# A nanobody against an Hfq-related protein

The target is an Hfq-related domain-containing protein from Gloeobacterales, possibly a single domain of it: MSPLDLSLPSTRYLQTLIRDQVPVQLTTLTGENLNGRLRWQDGECLCLACGDGEILLWRSAVATVRPRIA

The starting nanobody is: QVQLVETGGGLVQAGGSLRLSCAASGRGVSTFPLAWFRQAPGTEREFVALIMSNGRANYADSVKGRFVISRDNDKNMAYLQMNSLKSEDTAIYYCGAFDRGTGIVRIRRDGVDYWGQGTQVTVSS

Here is the predicted structure of the unmutated complex.
Amino acid sequence: MSPLDLSLPSTRYLQTLIRDQVPVQLTTLTGENLNGRLRWQDGECLCLACGDGEILLWRSAVATVRPRIA
Amino acid sequence: QVQLVETGGGLVQAGGSLRLSCAASGRGVSTFPLAWFRQAPGTEREFVALIMSNGRANYADSVKGRFVISRDNDKNMAYLQMNSLKSEDTAIYYCGAFDRGTGIVRIRRDGVDYWGQGTQVTVSS
Repeated sequence: MSPLDLSLPSTRYLQTLIRDQVPVQLTTLTGENLNGRLRWQDGECLCLACGDGEILLWRSAVATVRPRIA
Repeated sequence: QVQLVETGGGLVQAGGSLRLSCAASGRGVSTFPLAWFRQAPGTEREFVALIMSNGRANYADSVKGRFVISRDNDKNMAYLQMNSLKSEDTAIYYCGAFDRGTGIVRIRRDGVDYWGQGTQVTVSS
């Protein structure tokens, strides 16, 4: 398992979104918008719970992750 | 180009255990997430467990704490250890692989790129 680099501010920020189960909008590099909650992350991937399923996203495929305010 | 073969199915008493194996072959398959799905009569094929090439696992809520997925990348094998089996676990279990080429994998039956033939698991009460 690739280690999660907690020295990175971006990694720590994503951990707060996971911990607090913050609704997010994730945009892929192809421009797709995905709405959900981050379930977990590791050194390679994010897991987004959206709709009735989960999506695995390699970090290299993610353009943005931003909180959504209801 | 990717082939998956399940083994290890059979008849088992409720409360018992069973270990399924999935032999994967094909170019790049060692980097693909591998998963188990199952289908009971009259139902749609449903997600059970997934294992990333780096060893991270995801589970459906219905099996958490009872099933353990693992993989051996050197042998291109995935395993599903099923413990505390219940009659509701009776199904055909399918191994699936997700081609990670886009870097986006949808963990549901229509996101699976390659399927095995399935192996029957029957849990008697």

The site centres on the target's strand from Glu54 to Trp58. The binder's CDR3 pairs with it through backbone hydrogen bonds from Gly103, Val105 and Ile107, while CDR1 and CDR2 cover nearby side chains, including the target's Trp40, Leu56 and Trp58. Numbering is sequential along each chain, not by an antibody scheme, and all substitutions are in the binder. Every structure and binding effect here is calculated, not measured.

## CDR2 and the neighbouring CDR3 strand

Changing arginine 56 to alanine is predicted to weaken binding greatly. Arginine lies against the target's Trp40, whereas alanine only grazes its Asp42. The binder's Asn58 also loses its hydrogen bond to target Glu54, and Val105 its packing on target Leu56. The long side chain probably both covers the aromatic ring and steadies the surrounding interface.

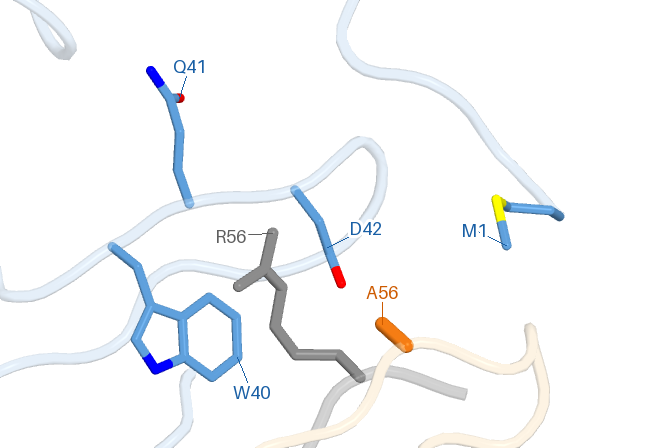
Arginine 56 to alanine near target Trp40 and Asp42, with the old side chain gray, the new one orange and target residues blue. Only one of the repeated predictions is pictured each time, with dashes for its possible hydrogen bonds; some don't hold up in repeat predictions, and the text doesn't count them.

The next design combines asparagine 54 to arginine, asparagine 58 to serine, arginine 100 to proline and valine 105 to methionine. It is a far poorer predicted binder. The original residues touch the target's Met1, Trp40, Glu54, Leu56 and Trp58, but the variant cannot be placed reliably, so no single substitution can be blamed.

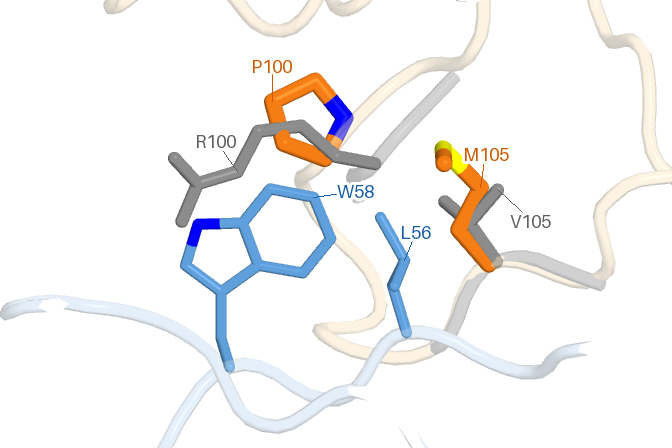
Valine 105 to methionine and arginine 100 to proline beside target Leu56 and Trp58.

With asparagine 54 to lysine, the predicted effect is positive. Asparagine rests on the target's Met1, while lysine reaches its Ser2 and Glu44. The binder's Ser53 gains a hydrogen bond to that glutamate, and nearby packing shifts, with Met52 trading target Trp58 for Trp40. A long, positive side chain plausibly suits this acidic spot. This design becomes the running best.

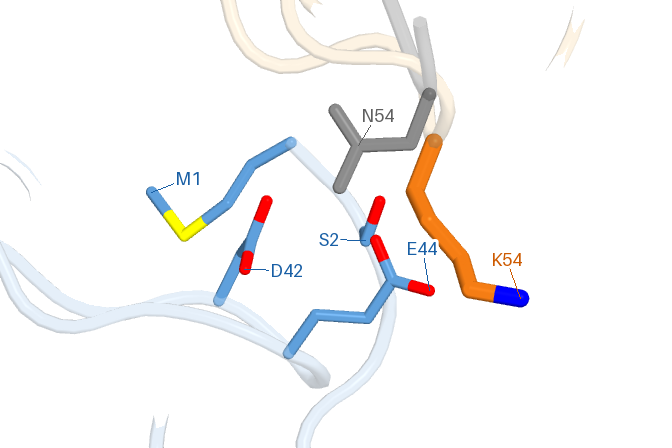
Asparagine 54 to lysine among target Met1, Ser2 and Glu44.

## The loops around the target's Leu56 and Trp58

Together, proline 33 to valine, serine 53 to leucine, glycine 55 to leucine and isoleucine 107 to arginine underperform badly in silico. No dependable complex emerges. Leucine cannot make the serine's side-chain hydrogen bond to target Glu44, and arginine puts a charge where isoleucine meets target Leu56; either might contribute.

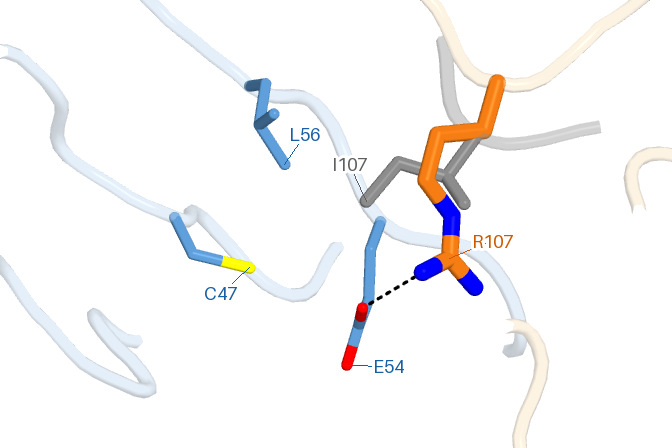
Isoleucine 107 to arginine near target Cys47, Glu54 and Leu56.

A design with serine 53 to glycine, arginine 100 to lysine, isoleucine 104 to glutamate and arginine 106 to histidine has a strongly negative predicted effect. Its placement is uncertain. One suspect is the glutamate, which brings charge to a position that packs against the target's Thr28 and Leu57.

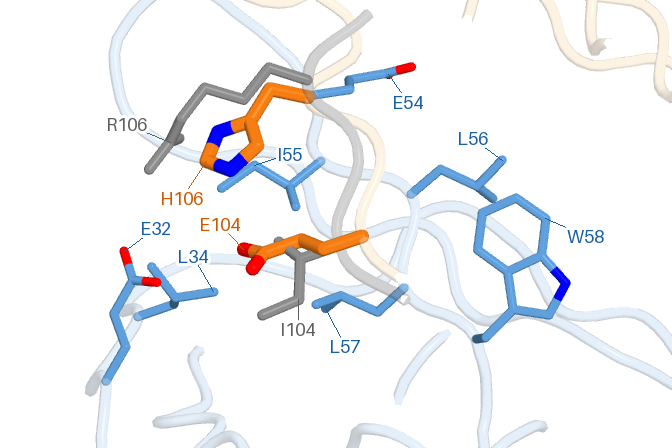
Isoleucine 104 to glutamate and arginine 106 to histidine near target Glu32, Ile55 and Leu57.

Combining leucine 50 to phenylalanine, glycine 55 to alanine, arginine 100 to lysine and arginine 106 to leucine is predicted to weaken binding sharply. Leucine 50 sits on target Leu56, where a ring might be too bulky, and arginine 106 lies along target Ile55. Without a trustworthy model, the cause stays open.

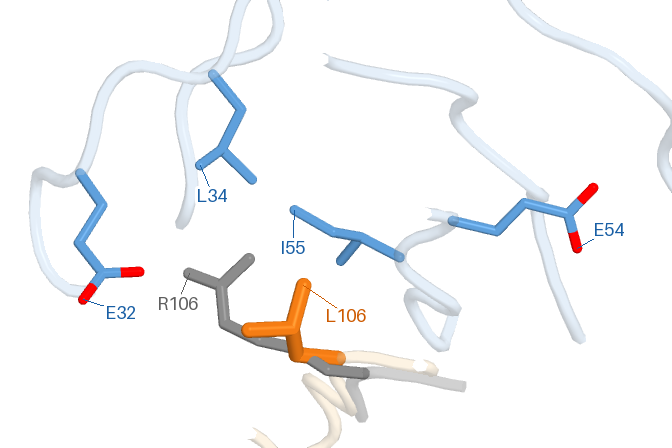
Arginine 106 to leucine near target Glu32 and Ile55.

Glycine 55 to leucine, glycine 103 to leucine, isoleucine 104 to proline and arginine 106 to glutamate give a much poorer predicted binder. The binding geometry is again unresolved. Proline could distort the paired strand beside the backbone bond to target Trp58, and glutamate could repel target Glu32.

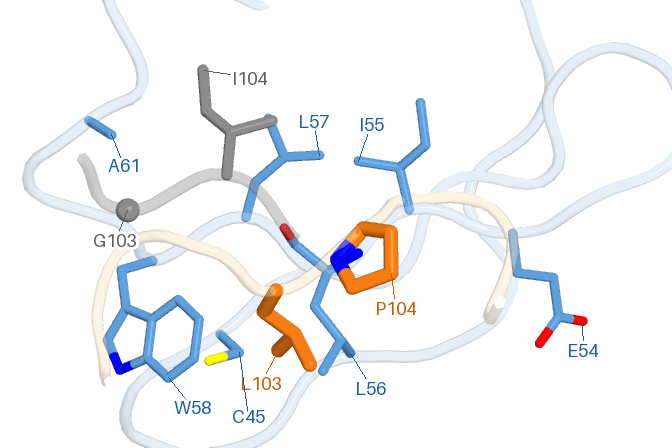
Glycine 103 to leucine and isoleucine 104 to proline, overlaid on the earlier design's pose beside target Leu57 and Trp58.

On its own, methionine 52 to leucine underperforms in silico. Methionine spans the target's Trp40, Cys45 and Leu56; the shorter, branched leucine touches Leu56 and Trp58. The binder's Lys54 gains a salt bridge to target Glu44, but Ser53 loses its hydrogen bond there and Pro33 leaves target Leu56. With these neighbours, leucine seems to fit less well, and the running best still carries only the lysine substitution.

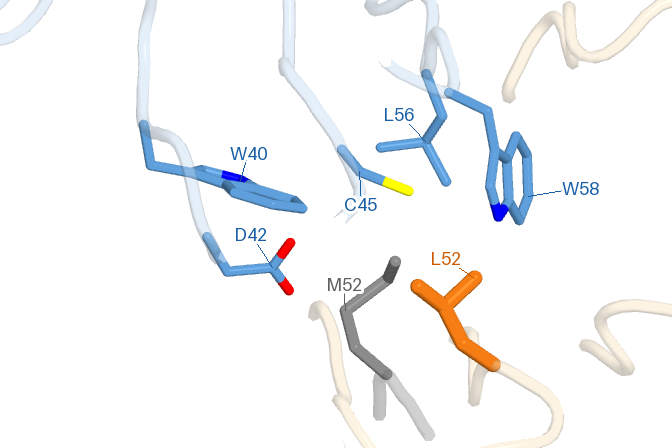
Methionine 52 to leucine among target Trp40, Cys45, Leu56 and Trp58.

Asparagine 58 to serine, arginine 100 to proline, isoleucine 107 to valine and arginine 109 to proline are together predicted to strengthen binding. Serine hydrogen-bonds to target Trp40, where asparagine bonded to Glu54. Proline 100 still packs on target Trp58, though the arginine's bond to Ser60 goes. Valine keeps the isoleucine's contacts, position 109 has no lasting contact either way, and the binder's Val105 regains target Leu56. The prolines may stiffen CDR3, but credit cannot be divided. All four substitutions enter the running best.

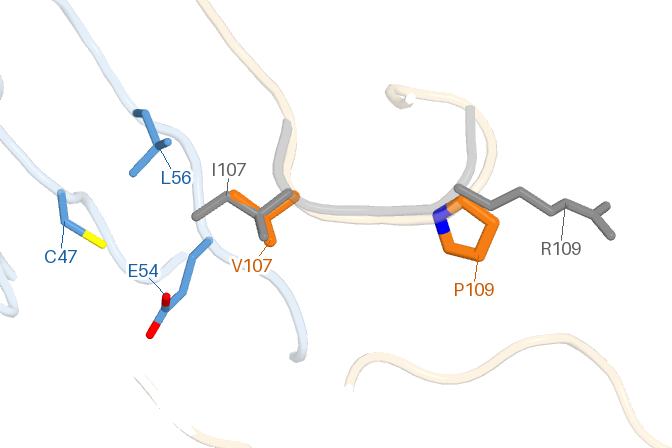
Isoleucine 107 to valine and arginine 109 to proline, shown with target Cys47, Glu54 and Leu56.

The predicted effect of serine 58 to valine, proline 100 to valine, isoleucine 104 to phenylalanine and arginine 106 to leucine is strongly negative. No credible arrangement is found. The substitutions remove the hydroxyl that bonds to target Trp40 and the charge that pairs with target Glu32, and extra hydrophobic surface apparently does not compensate.

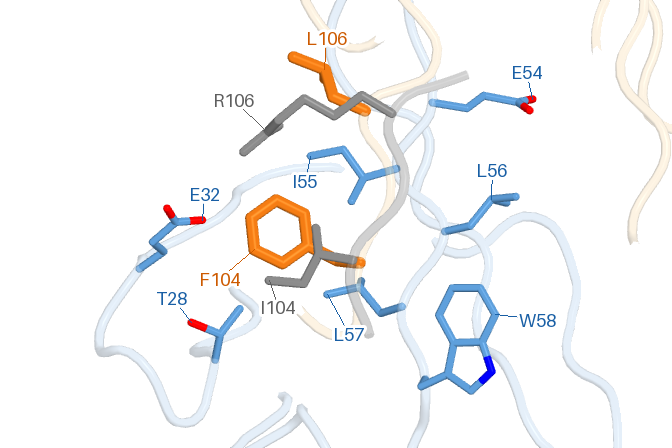
Isoleucine 104 to phenylalanine and arginine 106 to leucine near target Thr28, Glu32, Ile55 and Leu57.

A design joining proline 33 to valine, leucine 34 to isoleucine, methionine 52 to leucine and glycine 101 to serine outperforms the running best in silico. Valine keeps the proline's contact with target Trp58 but not Leu56. Leucine 52 now packs on target Cys45 and Trp58, and the binder's Lys54 gains a backbone hydrogen bond to target Met1. Positions 34 and 101 make no persistent contact. Leucine 52 was unfavorable alone in an earlier background, so its value probably depends on its surroundings. The whole set is carried forward.

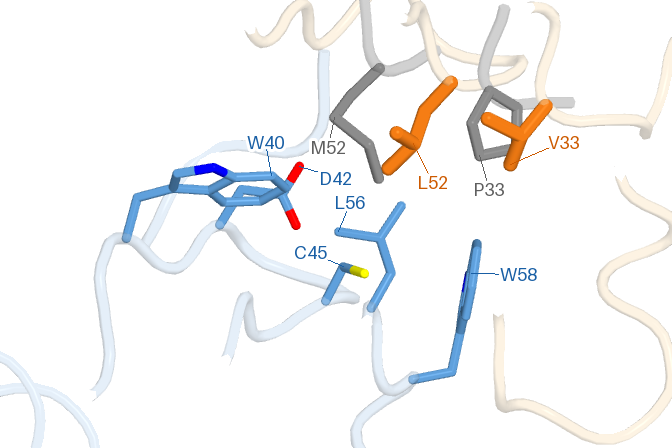
Methionine 52 to leucine and proline 33 to valine near target Cys45, Leu56 and Trp58.

Valine 105 to tyrosine makes a far poorer predicted binder. Tyrosine retains the backbone bond and packing with target Leu56 but loses the contact with Trp58. A new salt bridge between binder Arg56 and target Asp42 does not offset the change. The space between the target's leucine and tryptophan appears to suit a compact side chain.

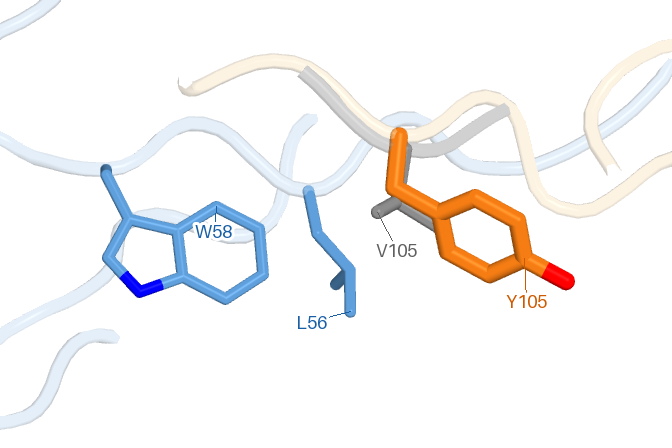
Valine 105 to tyrosine beside target Leu56 and Trp58.

## The target's N-terminus and the ends of the paired strand

Lysine 54 to leucine is predicted to weaken binding. Leucine still touches target Met1, but the backbone bond to it disappears, as do the packing and salt bridge with target Glu44. This supports the idea that reach and positive charge matter here.

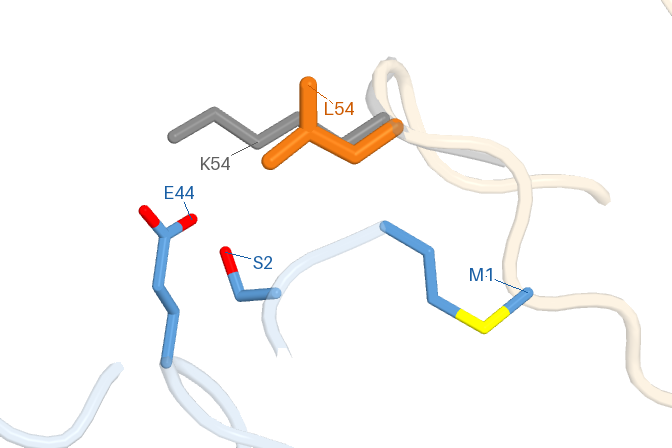
Lysine 54 to leucine near target Met1, Ser2 and Glu44.

Glycine 55 to isoleucine, arginine 56 to lysine, threonine 102 to isoleucine and arginine 106 to asparagine underperform by a wide margin in silico. The model settles on no clear binding mode. Glycine and threonine only brush the target, but the arginines cover its Trp40 and pair with its Glu32. Losing them, or the glycine's flexibility, could be responsible.

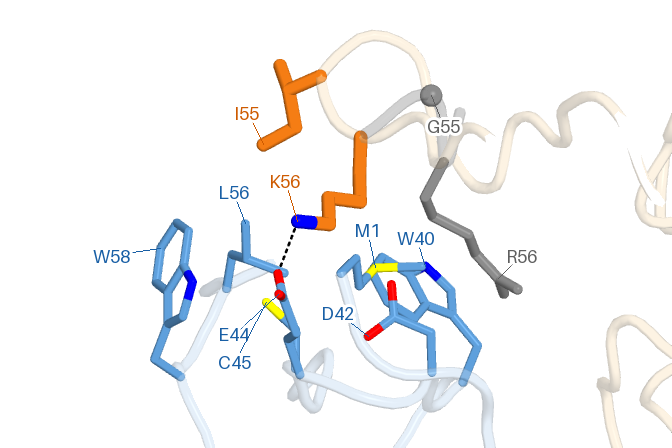
Arginine 56 to lysine and glycine 55 to isoleucine near target Met1, Trp40 and Asp42.

With leucine 52 to valine, serine 58 to asparagine, isoleucine 104 to serine and arginine 106 to glycine, the predicted effect is severely negative. The complex is too uncertain to inspect. Smaller side chains plausibly give up packing on the target's Cys45, Trp58, Thr28 and Ile55, along with the salt bridge to its Glu32.

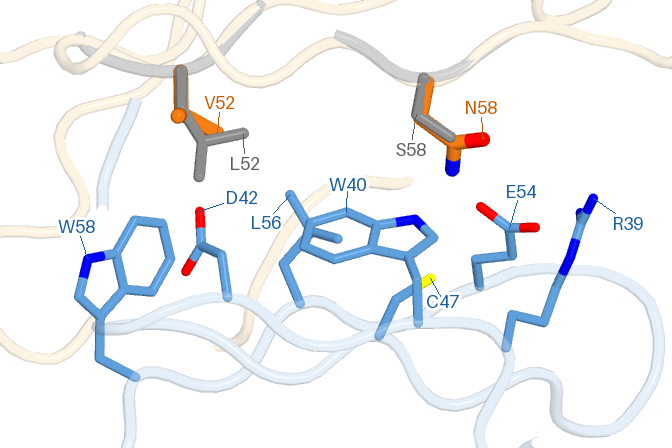
Leucine 52 to valine and serine 58 to asparagine, overlaid on the earlier design's pose near target Trp40, Glu54 and Trp58.

Glycine 103 to tryptophan yields a poorer predicted binder. The backbone bond to target Trp58 survives, and the new ring adds packing on target Trp58 and Ala61. The contacts do not explain the decline; the loop may need glycine's conformational freedom.

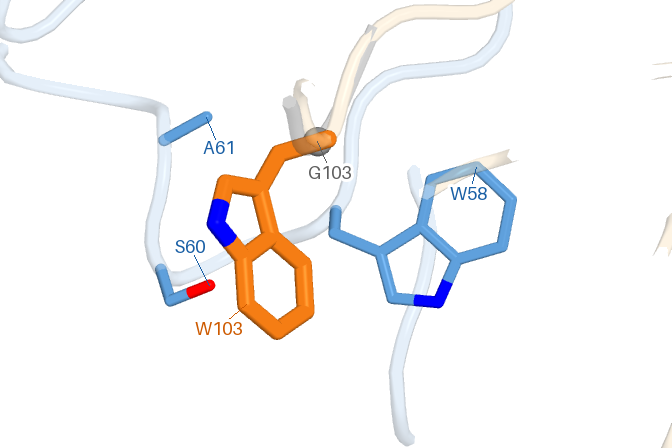
Glycine 103 to tryptophan near target Trp58, Ser60 and Ala61.

## The whole interface

The best design carries Val33, Ile34, Leu52, Lys54, Ser58, Pro100, Ser101, Val107 and Pro109. It is a far better predicted binder than the start, with a confidently modelled interface.

Its sequence is: QVQLVETGGGLVQAGGSLRLSCAASGRGVSTFVIAWFRQAPGTEREFVALILSKGRASYADSVKGRFVISRDNDKNMAYLQMNSLKSEDTAIYYCGAFDPSTGIVRVRPDGVDYWGQGTQVTVSS

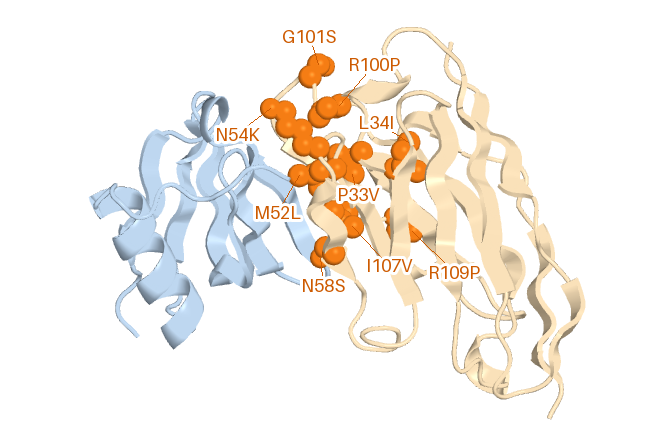
The final complex, with the target pale blue, the binder pale orange and side chains that differ from the start as orange spheres.

The predictions favor a CDR3 that pairs with the target's Glu54, Leu56 and Trp58 through the backbone of binder positions 107, 105 and 103. Modest hydrophobic side chains at binder positions 33, 50, 52, 100, 105 and 107 cover the target's Leu56 and Trp58. Single substitutions support glycine at 103, valine at 105, arginine at 56 against target Trp40, and lysine at 54 near target Glu44.

The binder's Ile104 on target Thr28 and Arg106 opposite target Glu32 also look worth keeping. Every design that replaces either fares badly in silico, although always alongside other substitutions. The predictions argue against large aromatics at 103 or 105, against trimming arginine 56 to alanine, and against a hydrophobic residue in place of lysine 54.